The binder, a helical minibinder, covers a patch of phosphoribosylanthranilate isomerase from an Oscillospiraceae bacterium where strands and acidic loops meet, and extends to a separate loop bearing a tyrosine. Every structure and outcome here is a computed view of that interface, and none has been measured in the lab.

Target sequence: MKKRMFFENAELLYDRFEIIPLMYGSLGLEYITDEDLNADDIDILIPEVFVAERWNEFKRFLMSEGYILFDEHEHTFEKNGILYSYASIEELKSFAEIELSEIKQICFNSIKFGVLSLEQYLKVYNASAKDGYRITVREKKDNDKIAFIKKRLKIKN

Starting binder: NELQAEYARLIAEFKELDEQAEALKSRLRQMIRSGNYDEAEYQRILQQYQGKKDKAFNLEKQIKEVQKQIEAQQ

The predicted pose of the binder on its target:
Amino acid sequence: MKKRMFFENAELLYDRFEIIPLMYGSLGLEYITDEDLNADDIDILIPEVFVAERWNEFKRFLMSEGYILFDEHEHTFEKNGILYSYASIEELKSFAEIELSEIKQICFNSIKFGVLSLEQYLKVYNASAKDGYRITVREKKDNDKIAFIKKRLKIKN
Amino acid sequence: NELQAEYARLIAEFKELDEQAEALKSRLRQMIRSGNYDEAEYQRILQQYQGKKDKAFNLEKQIKEVQKQIEAQQ
Repeated sequence: MKKRMFFENAELLYDRFEIIPLMYGSLGLEYITDEDLNADDIDILIPEVFVAERWNEFKRFLMSEGYILFDEHEHTFEKNGILYSYASIEELKSFAEIELSEIKQICFNSIKFGVLSLEQYLKVYNASAKDGYRITVREKKDNDKIAFIKKRLKIKN
Repeated sequence: NELQAEYARLIAEFKELDEQAEALKSRLRQMIRSGNYDEAEYQRILQQYQGKKDKAFNLEKQIKEVQKQIEAQQ
């Protein structure tokens, strides 16, 4: 049911800020593969301005909608037992060599949102695995995701 | 050299903080999912978690600065 919770959040963001959010992380990967990856969190990419110069405005709006601030540094909120984390969509270019124009938009039940392809997810996880200090801290999880994606891509060949 | 040793020390501290924060996060998520928890205890653990994240954030800045200095020497 986390996809429904994403769609509710996406509607709020569009109605208030005209944001078309990207369904990111494990939930986005679940969506495009139709696999149960045990996604626990809702990871969302939005325009950088909302996690930078307009962060206080964005934060106040979410709190007014019943989201509880969980982690200010990771821009994470809690609502109904689910964590929502927000990050910059613009960072995809420098981090993973993904242009914003390459990101697919989907409309489902009048909700517009973005998704990454399997190839784009591979770029993301490869970039994450190469992050200096994160290599020493998070390498196992990233490598598992890379292996999963590579296996799916070979089957599609 | 001294920068490499400092970098290794900072990484070890960050890893310990990250592990501690993840354990607290897991406790918080279990409490919420159970639907039967003391609100005061939840807020206490949340404050501990947020404190760990603040420390990790500051440590991450130090790590990035030392990494930058190491790269400038090479």

At the start, binder K25, L28, L46 and Y49 surround target F70, while binder R29 and K53 pair with target D41 and D71. Binder D54 and F57 meet target H73, and binder I11, F14, E60 and I63 gather around target Y133. Each round modifies the baseline, the best design so far.

## Round 1: F57Y and K64R

Together, F57Y and K64R leave predicted binding about the same, so the baseline stays. Tyrosine rests against target H73 as phenylalanine did. Where K64 only grazed target Y133, arginine forms a salt bridge with target D131, without evident benefit.

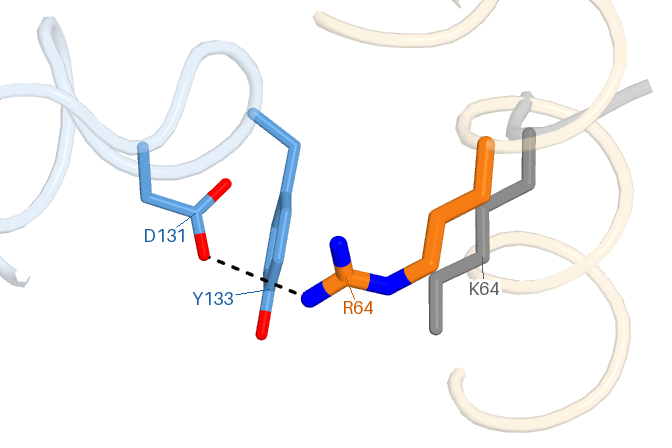
K64R near target D131 and Y133, with the old side chain gray, the new one orange and target residues blue. The close-ups each come from a single predicted structure, whose polar contacts are dashed; the text follows the consensus of the predictions, so the two can differ.

## Round 2: I11Q

I11Q has a neutral predicted effect and is not kept. Glutamine preserves isoleucine's contact with target Y133 and adds a hydrogen bond to its backbone, which may merely repay the cost of taking an amide out of water.

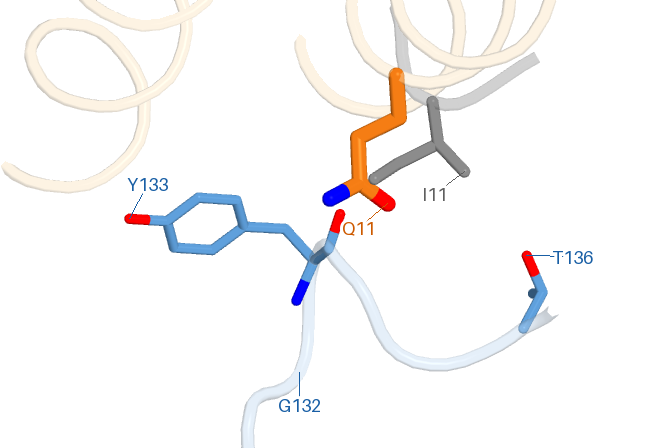
I11Q with target G132, Y133 and T136.

## Round 3: I32L

I32L is predicted to strengthen binding and becomes the baseline. Both isomers lie against target E78 and G81, but leucine branches farther from the backbone, which may suit the helix and the shallow surface at a glycine. Elsewhere, binder K53 gains a salt bridge with target E74, and binder I63 loses touch with target Y133.

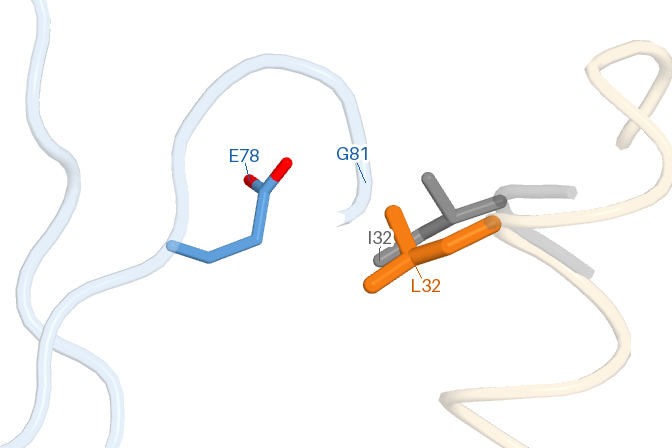
I32L beside target E78 and G81.

## Round 4: K25V

The predicted effect of K25V is negative, and lysine stays. Valine still touches target F70, but binder R33 loses its salt bridge with target D40. A short, β-branched residue may support this stretch of the first helix less well than a long lysine.

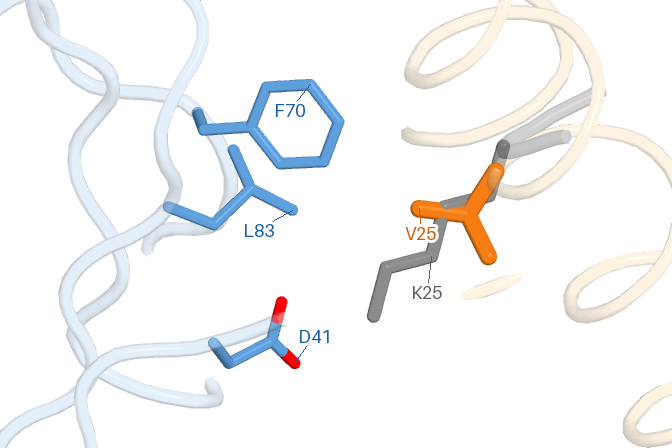
K25V with target D41, F70 and L83.

## Round 5: K15M and L46F

Combining K15M with L46F is expected to reduce affinity sharply, and both are discarded. Methionine reaches target T136 and V137, where lysine had no lasting partner, and phenylalanine takes over leucine's contact with target F70. Binder L32 and K53 lose their packing against target G81 and D71, respectively. The larger ring might crowd the interface, but either replacement could be responsible.

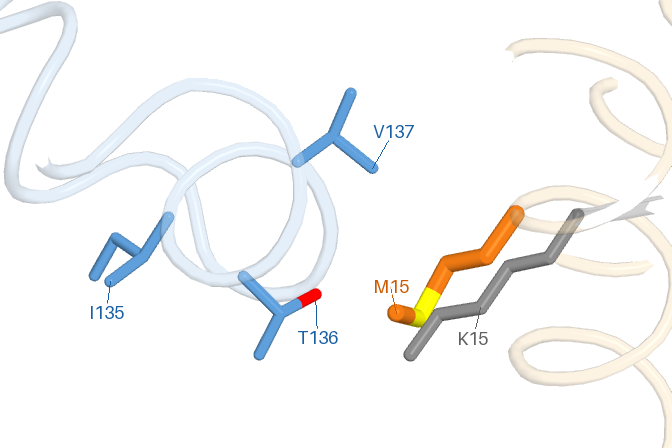
K15M near target I135, T136 and V137.

## Round 6: D18H

With D18H, predicted affinity is essentially unchanged, as is the baseline. Aspartate made no consistent contact, whereas histidine leans against target V137. This extra packing on the rim seems to count for little.

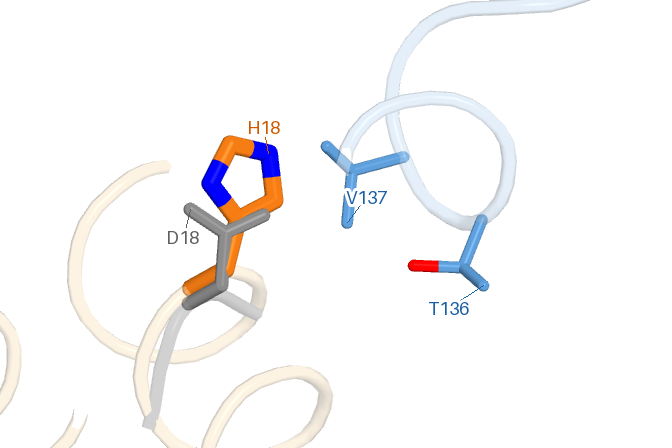
D18H beside target T136 and V137.

## Round 7: D54N and E60R

The pair D54N and E60R is computed to be neutral and is set aside. Asparagine retains the hydrogen bond to target H73, suggesting that it needs no charge. Arginine lies against target Y133, which E60 does not reliably reach in this baseline. Binder D18 and E19 also meet target I135, and binder E22 meets target R138, to no net advantage.

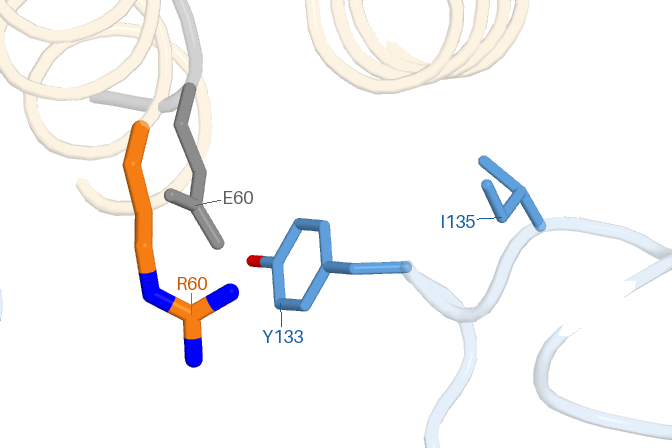
E60R with target Y133 and I135.

## Round 8: F57E

F57E is predicted to weaken binding, so phenylalanine remains. Glutamate still touches target H73 and adds a hydrogen bond to it. Binder D54 and K53 gain packing against target H73 and E74, respectively, but K53 loses its salt bridge with target D71. An aromatic ring probably covers the histidine better, and another carboxylate may be unwelcome near this acidic surface.

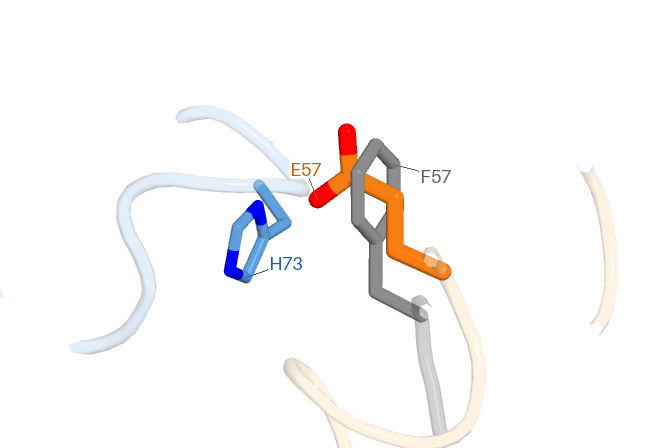
F57E against target H73.

## Round 9: D54Y and E71I

D54Y with E71I is computed to be unfavorable, and neither is retained. Tyrosine trades the hydrogen bond to target H73 for packing, and the bridge from binder K53 to target D71 disappears again. Binder position 71 stays clear of the target with either side chain, making D54Y the likelier cause, though it is not tested alone.

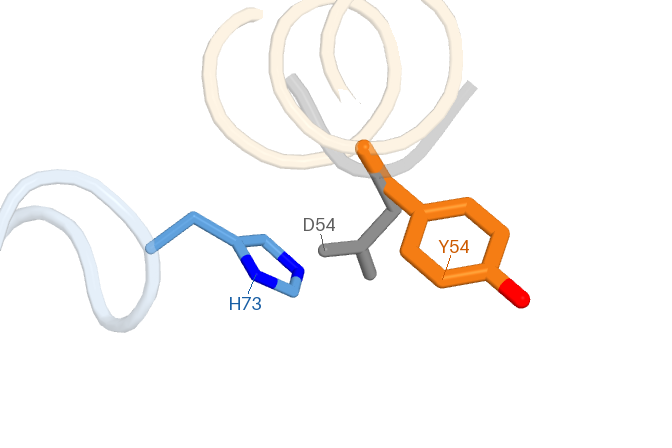
D54Y next to target H73.

## Round 10: L46F and Y49K

Introducing L46F and Y49K has a negative predicted effect, and the baseline stands. F46 touches target L69 as well as F70. Y49 rested against target F70 and D71 and hydrogen-bonded to D71; lysine instead bonds to the F70 backbone and forms a salt bridge with D71.

The binder shifts, bringing its R29 and L32 onto target F70 and its Y42 onto target I68. It gives up the links from binder L32, R33 and Q50 to target G81, D40 and the F70 backbone, respectively. Reshaping the cluster around F70 plausibly unsettles the fit, though the two replacements cannot be separated.

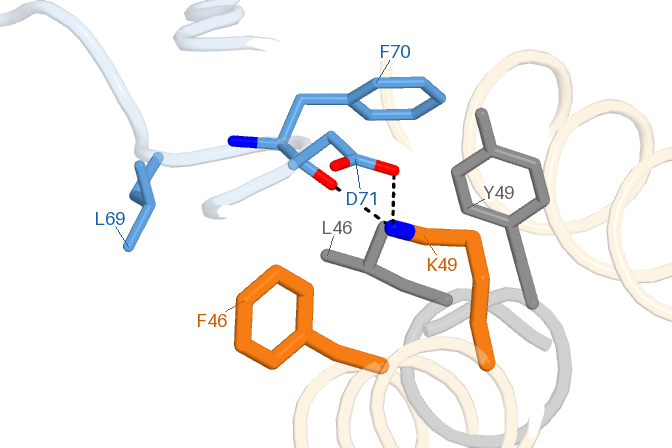
Y49K and L46F with target L69, F70 and D71.

## Round 11: K53R

K53R makes no appreciable difference to predicted binding and is not adopted. Arginine keeps lysine's salt bridges with target D71 and E74 and extends its packing from D71 to E74. Either long cation appears to serve.

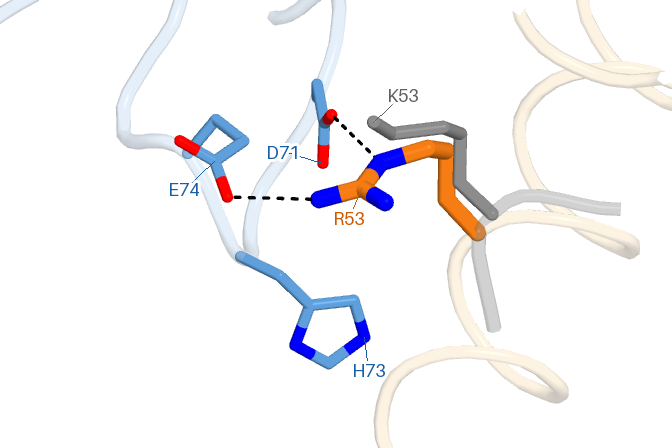
K53R among target D71, H73 and E74.

## Round 12: K15H and L32I

K15H plus L32I is expected to reduce affinity, so both are dropped. Unlike lysine, histidine hydrogen-bonds to the backbone of target Y133, and binder R29 gains a bond to the backbone of target D40. Isoleucine meets target E78 and G81 just as leucine does. The contacts do not explain the decline, but undoing round 3 is a plausible cause.

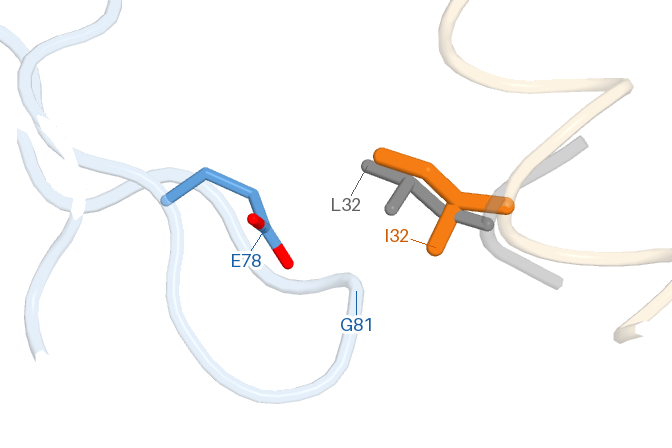
L32I beside target E78 and G81.

## Round 13: Q50P

Q50P is computed to be strongly unfavorable, and glutamine stays. Proline loses the hydrogen bond to the backbone of target F70 and, lacking an amide hydrogen, probably distorts the second helix. Binder K25 picks up contact with target L83, while binder R33 comes near the like charge of target K2.

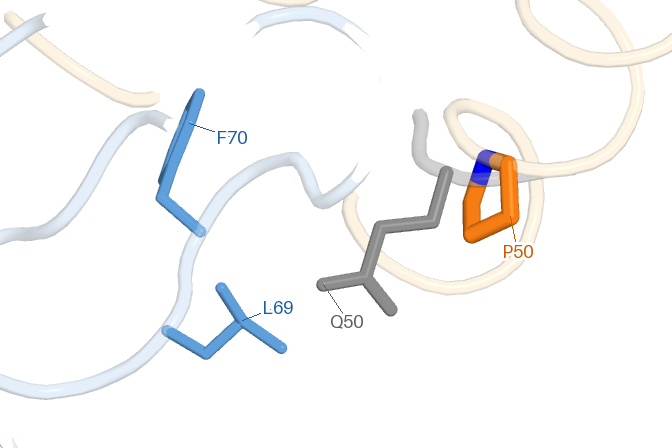
Q50P near target L69 and F70.

## Round 14: Y7L

Predicted binding holds level with Y7L, which is not carried forward. Tyrosine only brushed target Y133; leucine loses that contact, while binder K15 settles against Y133. Binder position 7 looks peripheral.

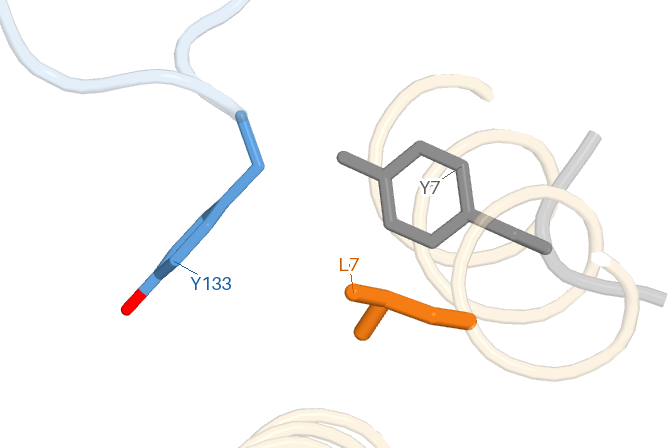
Y7L near target Y133.

## Round 15: I11V and R29K

I11V and R29K together are expected to enhance affinity, giving a new baseline. Valine nestles against target Y133, which I11 no longer reliably touched. R29 paired only with target D41, whereas lysine bridges D40 and D41 and lies against target L83. Binder F14 gains packing against target R134, and binder E60 a salt bridge with it. The smaller side chains may let both ends of the interface seat better, but neither can claim the gain alone.

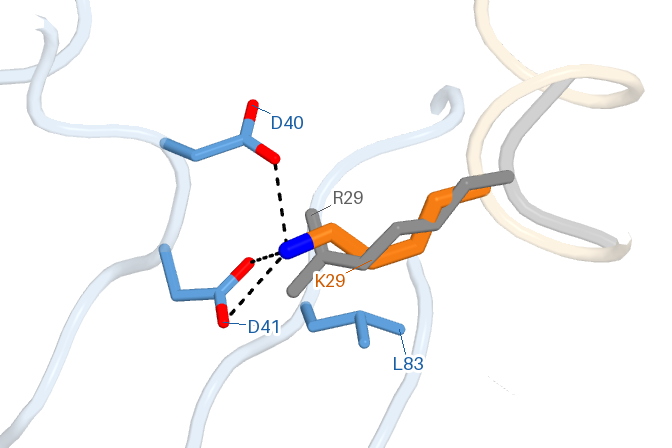
R29K with target D40, D41 and L83.

## Round 16: K15R

The predicted effect of K15R is negligible, and lysine is retained. Arginine just skims target T136, where lysine made no persistent contact, so the position seems to remain largely exposed.

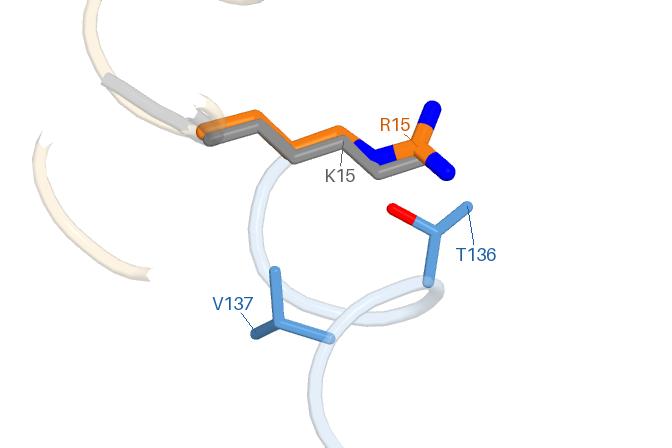
K15R near target T136 and V137.

## What this target asks of a binder

The best design comes from round 15 and carries I11V, R29K and I32L. It has a confidently modelled interface and is predicted to bind far more strongly than the starting design.

Final binder: NELQAEYARLVAEFKELDEQAEALKSRLKQMLRSGNYDEAEYQRILQQYQGKKDKAFNLEKQIKEVQKQIEAQQ

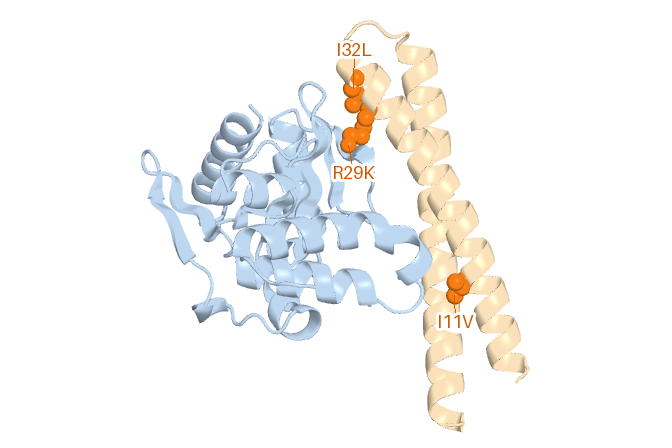
The final complex, with the target pale blue, the binder pale orange and side chains that differ from the start as orange spheres.

The predictions favor enclosing target F70 with binder K25, L28, L46 and Y49, while Q50 hydrogen-bonds to its backbone, and placing leucine at binder 32 over target E78 and G81. The acidic residues call for cations: binder K29 and R33 at the target D40–D41 loop, and lysine or arginine at binder 53 between target D71 and E74. Target H73 appears to suit a small hydrogen-bonding residue at binder 54 and an aromatic ring at 57. Binder V11, F14, E60 and I63 surround target Y133, with F14 and E60 also engaging target R134.

The predictions argue against proline at binder 50, valine at 25 and glutamate at 57. Phenylalanine at 46, lysine at 49 and tyrosine at 54 are suspect, although each appears only in combination. Extra rim contacts from binder 15, 18 or 64 bring no predicted gain in these designs, and preserving the fit around target F70 and the nearby salt bridges seems to matter more.